Interviewer: What is the target, and where is its site?

Designer: It is a DUF222 domain-containing protein from Actinomycetes. The site spans helices and neighbouring loops, and the binder is an antibody Fv.

Interviewer: The target sequence is: MTASGPIAVDLDEGERALLRAGLLDWGGPARPTDALAVAMGFSDAARLSQEARALWQEIERTGSLTAQDWRRVMLAVEIVFVSDVVGSGLDWRFTSGISDTQTIETLRGLQRKLPRWRASVQFTLDNDGRVTDLDPNRPRA

The starting Fv is: VH: QVQLQQPGAEVVKPGASVRLSCKASGYTFTNFAMNWVKQRPGQGLEWIGNIYPGSGRTNHNEKFKSKATLTADTSSSTAYMQLSSLTSDDSAVYYCARVDVYNPDKIYWGQGTTLTVSS VL: DVQMTQSPASLSVSVGETVTITCRASENIGYSLAWYQQKQGKSPQLLVYAADFLAAGVPSRFSGSGSGTQYSLKINSLQSEDFGSYYCQHQGRLPWTFGSGTKLEIK

Structure prediction before any mutation:
């Protein structure tokens, strides 16, 4: 079963600040290639910039996006936070006003509020960290 | 309540140095960069540079790199800017500011220090 | 460095009029532009961030627009408290640079 309609997420002020900073950074300081933008689910770098702004505006207006759009949002915020090579050469704290420690804590909390990635299978890890058990019919946790 | 407190005025002679202060309160000083901005009448606003008080890392506008030295004292939550070899061109109002580019509810400016360089 | 060309340098207008102030960036800065208002003897106050988002508490008669290299601040139905100086600032790269300012005076 696939959830195709909008999903509302109850966001606190810190989560809103994180999403705003992470999405709007693609409209200026962040410098993606077209290939990176495509990998992130956008048609090219210019569309990433425009659509990241639009996604923030929709979050601000309704707090609701489709599951796929929530994944695009989270990927965009995570990439711009962890990768200075994509950004303007400015530290994340400088552009966002949020420390790395606070960002990691807020991101982890936000990820727990969102629908988990839908895998085609579920799997288990052995003692060496390798995937050993695949069951496509198992519901996601 | 976030506040950035600056002295109102300083008068100094040409060739001297001066150290301007910006005392922060109401937030964790080491978590945010402190910016410095110059304003001369008729010249508008110029960004001088910033400091990250936790690490001591700085960035400068190249125009001011030899003019301004940025430091911070975390025990007193105070940022400092030292201006050297003062000339009449250094007469201006100097602001400190905490600026979070994409979080506008967290932009705070000091009241500014008017520096007069007079012989 | 990004150069910001702001115009006009001054305007003399009456309450109730609509004004537009423009900034041009010497290179593409996307949406990384802010507008500030400054009253005589006071520090700058943010009006607009990210080119067209209003800062909290800013009246809706203010609006920002533009992207890339061309930007505008519009003030509809000017009020007496709107007189002062206005500055654009790019925020996309270091160094941050400001426009030269626009002084808005009562006619």
């Amino acid at each position: 079963m696939t959830a195709s309609g909008p999903i509302a997420v109850d966001l606190d002020e810190g989560e809103r600040a994180l999403l705003r900073a992470g999405l709007l950074d693609w409209g200026g300081p962040a410098r993606p290639t077209d290939a990176l933008a495509v990998a992130m689910g956008f048609s090219d770098a210019a569309r990433l910039s425009q659509e990241a702004r639009a996604l923030w505006q929709e979050i601000e207006r309704t707090g609701s996006l489709t599951a796929q759009d929530w994944r695009r949002v989270m990927l965009a915020v995570e990439i711009v936070f962890v990768s200075d090579v994509v950004g303007s050469g400015l530290d994340w704290r400088f552009t966002s006003g949020i420390s790395d420690t606070q960002t990691i804590e807020t991101l982890r909390g936000l990820q727990r509020k969102l629908p988990r990635w839908r895998a085609s299978v579920q799997f288990t890890l052995d003692n060496d960290g390798r995937v050993t058990d695949l069951d496509p019919n198992r519901p996601r946790a | 309540q976030v506040q950035l407190q600056q002295p109102g005025a300083e008068v100094v002679k040409p060739g001297a140095s001066v150290r301007l202060s910006c005392k922060a309160s109401g937030y964790t000083f080491t978590n945010f960069a402190m910016n410095w901005v110059k304003q001369r009448p008729g010249q508008g606003l110029e960004w001088i540079g910033n400091i990250y008080p936790g690490s001591g890392r700085t960035n400068h506008n190249e125009k001011f790199k030899s003019k301004a030295t940025l430091t911070a004292d975390t025990s007193s939550s105070t940022a400092y800017m030292q201006l050297s070899s003062l000339t009449s061109d250094d007469s201006a109002v100097y602001y400190c500011a905490r600026v979070d580019v994409y979080n506008p509810d967290k932009i705070y400016w000091g009241q500014g220090t008017t520096l007069t360089v007079s012989s | 460095d990004v150069q910001m060309t702001q115009s006009p340098a001054s305007l003399s207008v009456s309450v109730g009029e609509t004004v537009t102030i423009t900034c041009r960036a010497s290179e593409n800065i996307g949406y990384s532009l802010a507008w500030y208002q400054q009253k005589q003897g006071k520090s700058p106050q943010l009006l607009v961030y990210a080119a067209d988002f209003l800062a909290a508490g800013v009246p809706s008669r203010f609006s920002g627009s533009g992207s890339g290299t061309q930007y505008s601040l519009k003030i509809n139905s000017l009020q007496s408290e709107d007189f002062g100086s206005y500055y654009c600032q790019h925020q996309g790269r270091l160094p941050w640079t400001f426009g030269s300012g626009t002084k808005l005076e009562i006619k």

How should I read the results?

Designer: Every structure and binding effect is computed, not measured. Each mutant is made from and compared with the reference, the best design so far. Numbering is sequential along each chain. Binder residues carry VH or VL, and the others are the target's.

Interviewer: Does VH F32→Y + VH S55→D favour binding or disfavour it?

Designer: Favours it, by prediction, and this becomes the reference. VH Y32 in CDR-H1 rests against G97, as the phenylalanine does. In CDR-H2, VH S55 has no steady partner, whereas aspartate forms a salt bridge with R93. That plausibly outweighs a lost hydrogen bond from VH N31 to R93, though neither mutation is isolated.

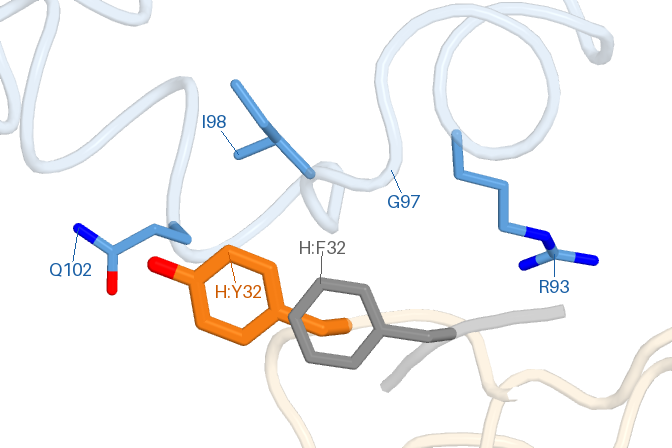
VH F32→Y near R93, G97 and I98, with the old side chain gray, the new one orange and target residues blue. These views use one predicted model apiece and draw its polar contacts as dashes; the text counts only contacts that most of the models share.

Interviewer: Characterise the binding outcome of VH P104→Y + VL F53→R.

Designer: Severely impaired predicted binding, with no reliable pose. In the reference, VH P104 touches R20, and VL F53 in CDR-L2 lies against L24, R53, W56 and Q57. Arginine would replace that aromatic packing with a positive charge beside R53, while removing proline may loosen CDR-H3.

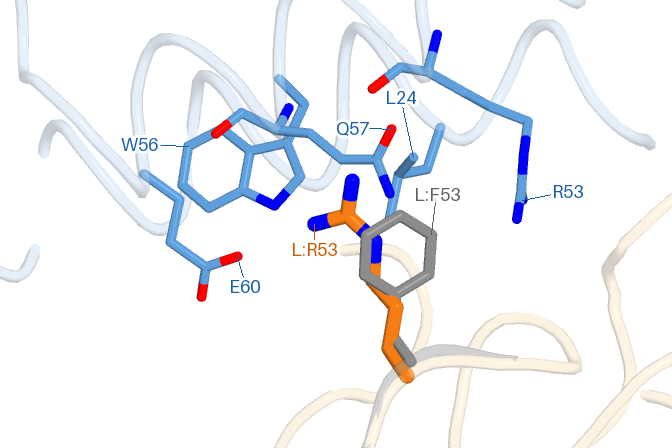
VL F53→R laid onto the earlier design's pose, beside L24, R53, W56 and Q57.

Interviewer: Describe the change in predicted affinity from VL Y31→G + VL S32→E + VL L94→F.

Designer: Predicted affinity falls sharply, and the Fv cannot be placed with confidence. VL Y31 in CDR-L1 contacts G27 and R53, VL S32 grazes the G27–P29 loop, and VL L94 meets F94. Losing the tyrosine ring or crowding that loop could be responsible.

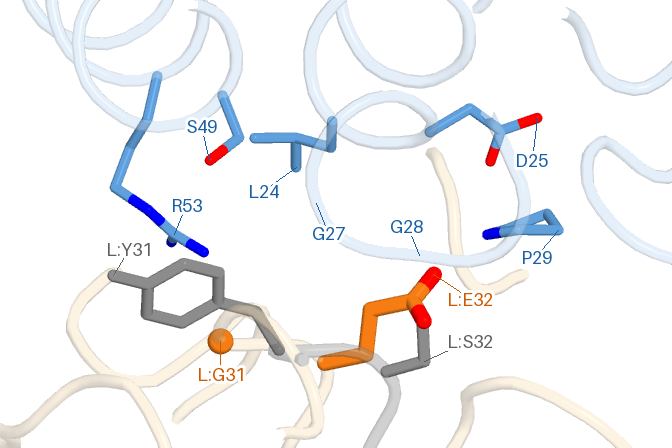
VL Y31→G + VL S32→E beside G27, G28, P29 and R53.

Interviewer: Does VH D55→N + VL G30→P favour binding?

Designer: It is predicted to disfavour it strongly, leaving no trustworthy pose. Neutral asparagine cannot keep the salt bridge to R93. VL G30 only brushes G27, but proline could distort the CDR-L1 backbone.

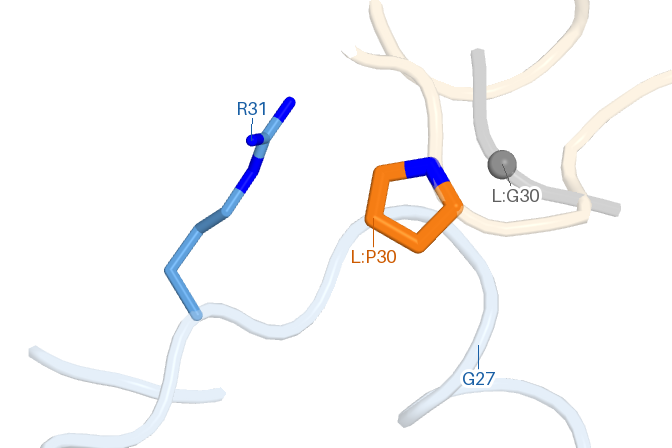
VL G30→P near G27 and R31.

Interviewer: What is the binding outcome of VH Y52→F + VH R57→K + VH Y102→L?

Designer: Essentially unchanged predicted binding, so the reference stays. VH F52 adds F94 and S99 to its R93 contact. VH K57 leans on R93 but remains positive. In CDR-H3, VH L102 keeps the packing against A21, L24 and D25 while losing hydrogen bonds to R20 and D25. Gains and losses may cancel.

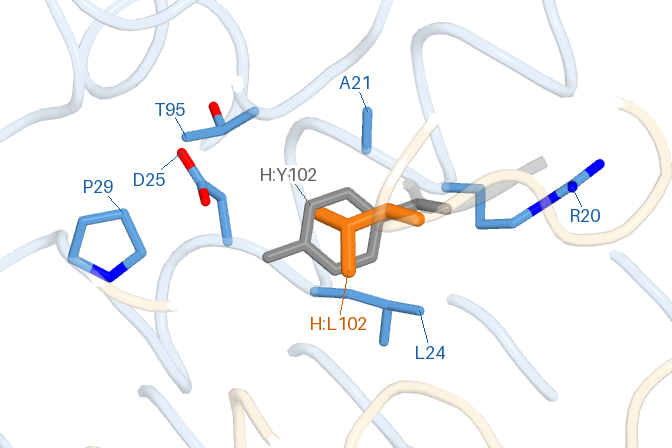
VH Y102→L among R20, A21, L24 and D25.

Interviewer: How does predicted affinity change with VH R57→D + VH Y102→L?

Designer: Predicted affinity rises, and both mutations enter the reference. VH D57 replaces a like charge beside R93 with a salt bridge, and touches F94. VH L102 again gives up the tyrosine's hydrogen bonds, but now also reaches T95 and S96, bonding backbone to backbone with T95. Nearby, VH N103 hydrogen-bonds to S96 and VH D105 pairs with R20. Since the previous mutant also has leucine, the charge reversal seems the likelier driver.

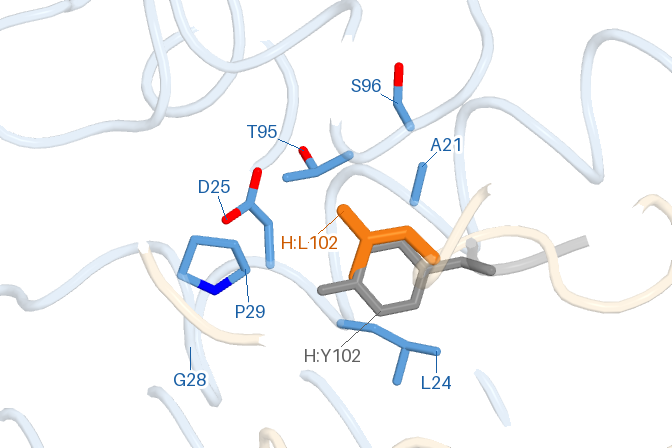
VH Y102→L among A21, L24, D25, T95 and S96.

Interviewer: Does VH V101→Y + VL L94→T help binding or hinder it?

Designer: Hinders it, as modelled. VH Y101 still touches T95 but lacks the valine's backbone hydrogen bond, and the bridge from VH D105 to R20 disappears. VL position 94 has no stable contact either way. The larger ring may unsettle CDR-H3 in this setting.

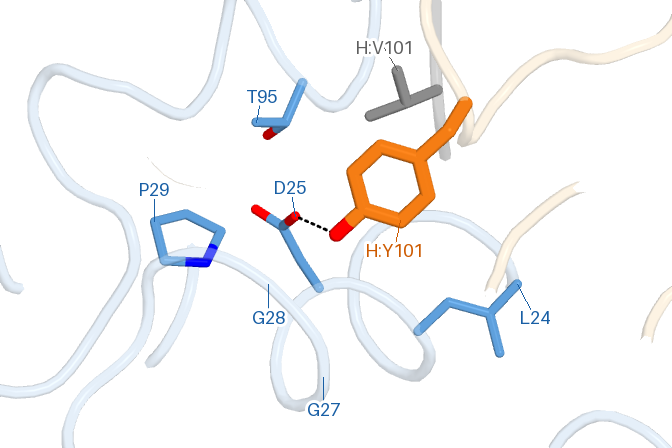
VH V101→Y near D25, P29 and T95.

Interviewer: Characterise the outcome of VL L94→T + VL P95→V.

Designer: Much the same predicted binding, so neither is kept. Neither original CDR-L3 residue holds the target, and afterwards VL T94 merely grazes D91. VL R93 gains a hydrogen bond to S88, while VH contacts with F94 and G97 lapse.

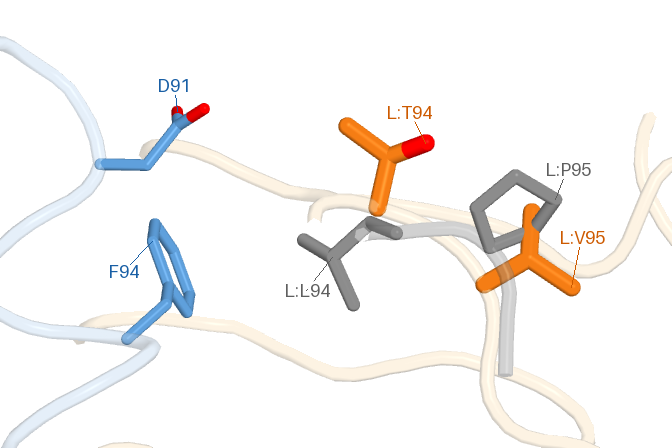
VL L94→T + VL P95→V near D91 and F94.

Interviewer: What happens to predicted affinity with VH Y52→R + VH N59→T + VL Y31→V?

Designer: It falls steeply, and no dependable pose emerges. VH Y52 lies against R93 and F94, where arginine could be repelled by R93. Valine probably cannot span G27, S49 and R53 as VL Y31 does. VH N59 has only a faint F94 contact to lose.

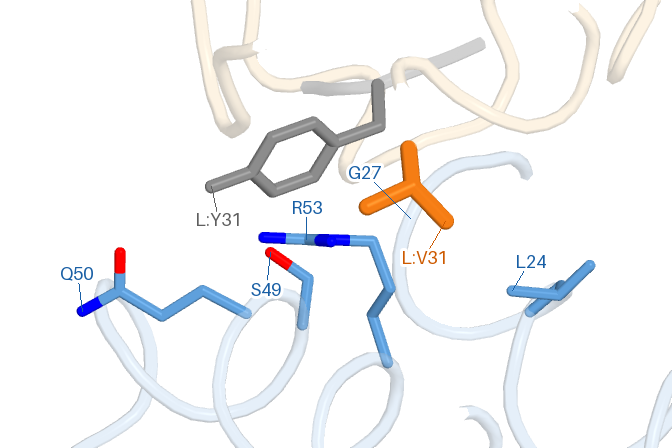
VL Y31→V beside G27, S49 and R53.

Interviewer: Is binding favoured by VH I51→T + VH L102→S + VL R93→S?

Designer: Disfavoured, in the prediction. VH S102 gains a backbone hydrogen bond to R20, but of the leucine's packing it keeps only A21, suggesting serine is too small here. VL S93 lets go of P29, and VH T51 loses a marginal touch on F94.

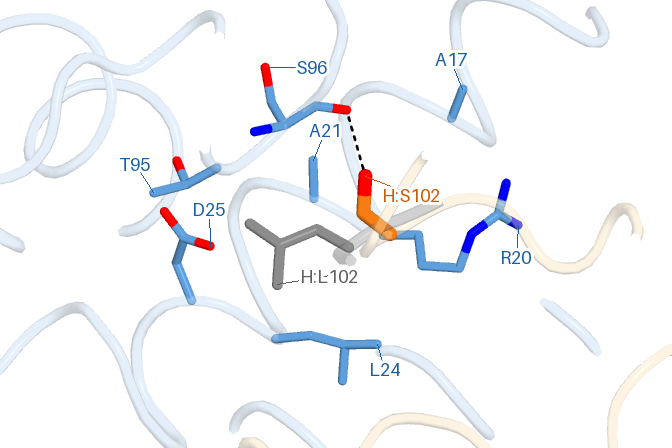
VH L102→S among R20, A21, L24 and T95.

Interviewer: Characterise binding with VH K106→R + VL Y31→G + VL S32→N.

Designer: Impaired predicted binding, with a shifted pose. VL G31 loses G27 and S49 and scarcely reaches R53. VL N32 bonds to the backbone of L24 and G27, where serine uses G27 and G28. VH R106 drops a slight E13 contact. The missing ring may be what lets the Fv slide.

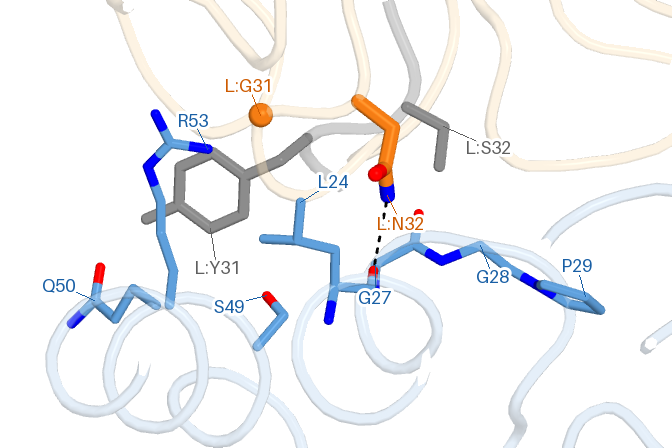
VL Y31→G + VL S32→N beside L24, G27, G28 and R53.

Interviewer: Describe predicted affinity after VH D100→A + VH V101→Y + VL L33→V.

Designer: It holds roughly steady, and the reference stands. VH D100 presses on G97, whereas alanine only skims F94 through G97. VH Y101 loses the T95 backbone bond but adds P29, perhaps in compensation. VL position 33 stays off the interface.

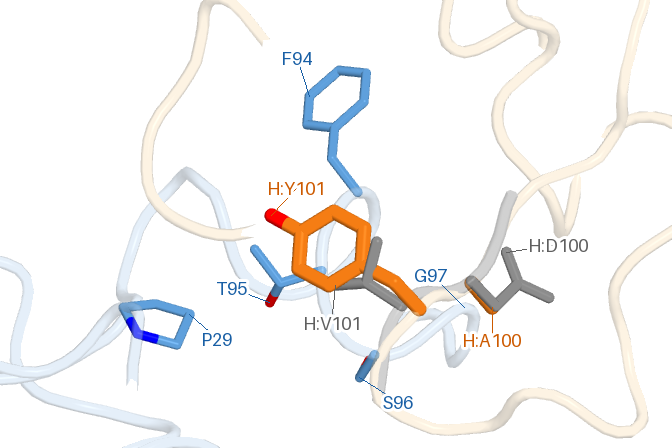
VH D100→A + VH V101→Y near P29, T95 and G97.

Interviewer: Does VH D100→A + VH V101→Y + VL L94→T favour binding or disfavour it?

Designer: Favours it, by prediction, and all three join the reference. VH A100 again skims the target and VL T94 has no steady partner, but VH Y101 now keeps the T95 backbone bond. Only the alanine separates this from the unfavourable VH V101→Y + VL L94→T, so it helps in that background, perhaps by accommodating the ring. The contacts do not explain why the accompanying VL mutation matters.

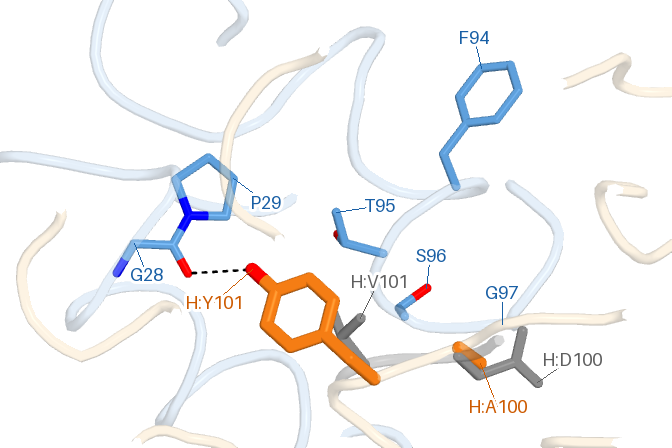
VH D100→A + VH V101→Y near G28, P29, F94 and T95.

Interviewer: What is the outcome of VH L102→M + VL Y49→S + VL R93→F?

Designer: Greatly impaired predicted binding. VH M102 retains A21, L24 and D25 but releases T95 and S96. Shrinking the framework residue VL Y49 removes its L24 contact. VL R93 in this reference touches P29, hydrogen-bonds to G87 and pairs with D91, and phenylalanine does none of that. Any of these losses could contribute.

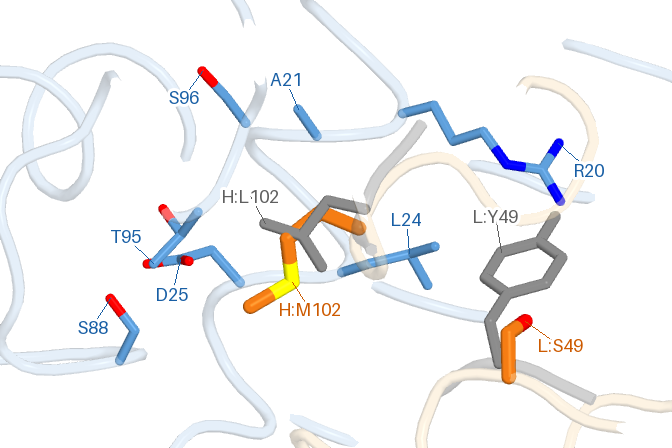
VH L102→M + VL Y49→S around A21, L24, D25 and T95.

Interviewer: How does predicted affinity respond to VH D57→R + VL R93→Y?

Designer: It falls. VH R57 finds a salt bridge with D91, but the bridges from VH D55 and VH D57 to target R93 both go. VL Y93 abandons P29, G87 and D91. The new pairing apparently cannot repay those losses.

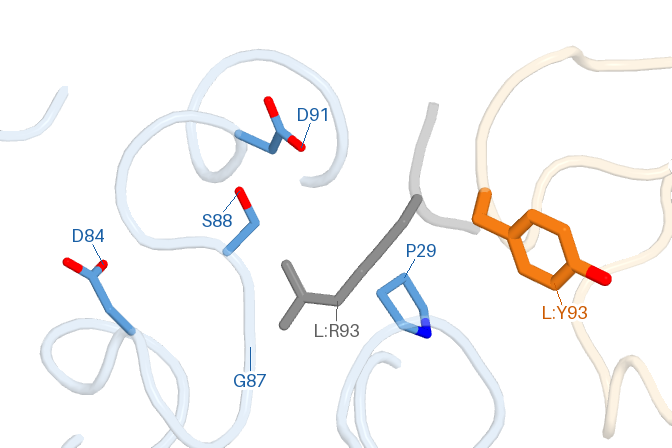
VL R93→Y near P29, G87 and D91.

Interviewer: Does VH L102→R + VL S32→D favour binding?

Designer: It is predicted to disfavour it heavily. VH R102 keeps most of the leucine's contacts and adds a salt bridge with D25. However, VL D32 loses the hydrogen bond to G28, VH A33 and VH N50 leave F94, and VH Y101 loses its T95 bond. An acid may sit badly beside backbone carbonyls, or arginine may displace its neighbours.

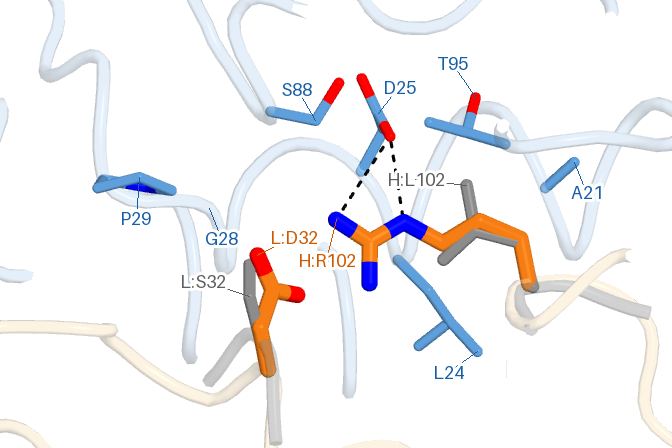
VH L102→R + VL S32→D around D25, G28, P29 and T95.

Interviewer: Which design is best overall?

Designer: The one carrying VH F32→Y + VH S55→D + VH R57→D + VH D100→A + VH V101→Y + VH Y102→L + VL L94→T. Its predicted binding is far better than the start's, and its modelled interface is confident.

Its sequence is: VH: QVQLQQPGAEVVKPGASVRLSCKASGYTFTNYAMNWVKQRPGQGLEWIGNIYPGDGDTNHNEKFKSKATLTADTSSSTAYMQLSSLTSDDSAVYYCARVAYLNPDKIYWGQGTTLTVSS VL: DVQMTQSPASLSVSVGETVTITCRASENIGYSLAWYQQKQGKSPQLLVYAADFLAAGVPSRFSGSGSGTQYSLKINSLQSEDFGSYYCQHQGRTPWTFGSGTKLEIK

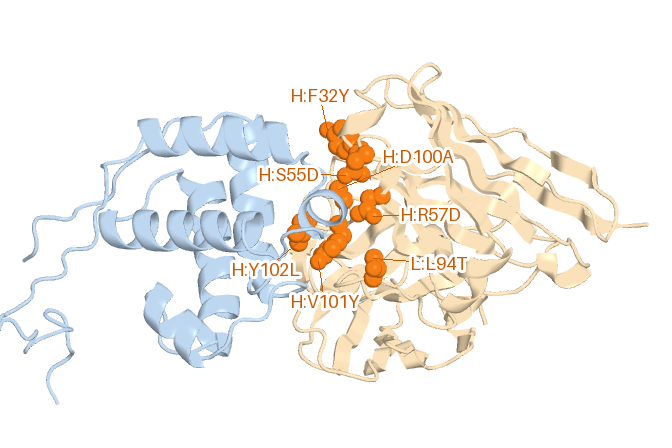
The final complex, with the target pale blue, the binder pale orange and side chains that differ from the start as orange spheres.

Interviewer: What does this target want from a binder?

Designer: The predictions favour acids at VH 55 and VH 57 facing target R93, with aromatic VH Y52 and VL W96 against F94. They favour leucine at VH 102, spanning from the A21–D25 helix to T95, and alanine at VH 100 when VH Y101 and VL T94 are present. On VL, they favour rings at 31, 49 and 53 over the surface around L24 and R53, an acid at 52 for R53, serine at 32 beside G28, and arginine at 93 for D91.

Mutants that put positive charge near target R93, strip those rings, replace VH L102 or bring an acid to VL 32 generally fare worse in prediction. Because the mutations come in groups, each single preference remains an inference.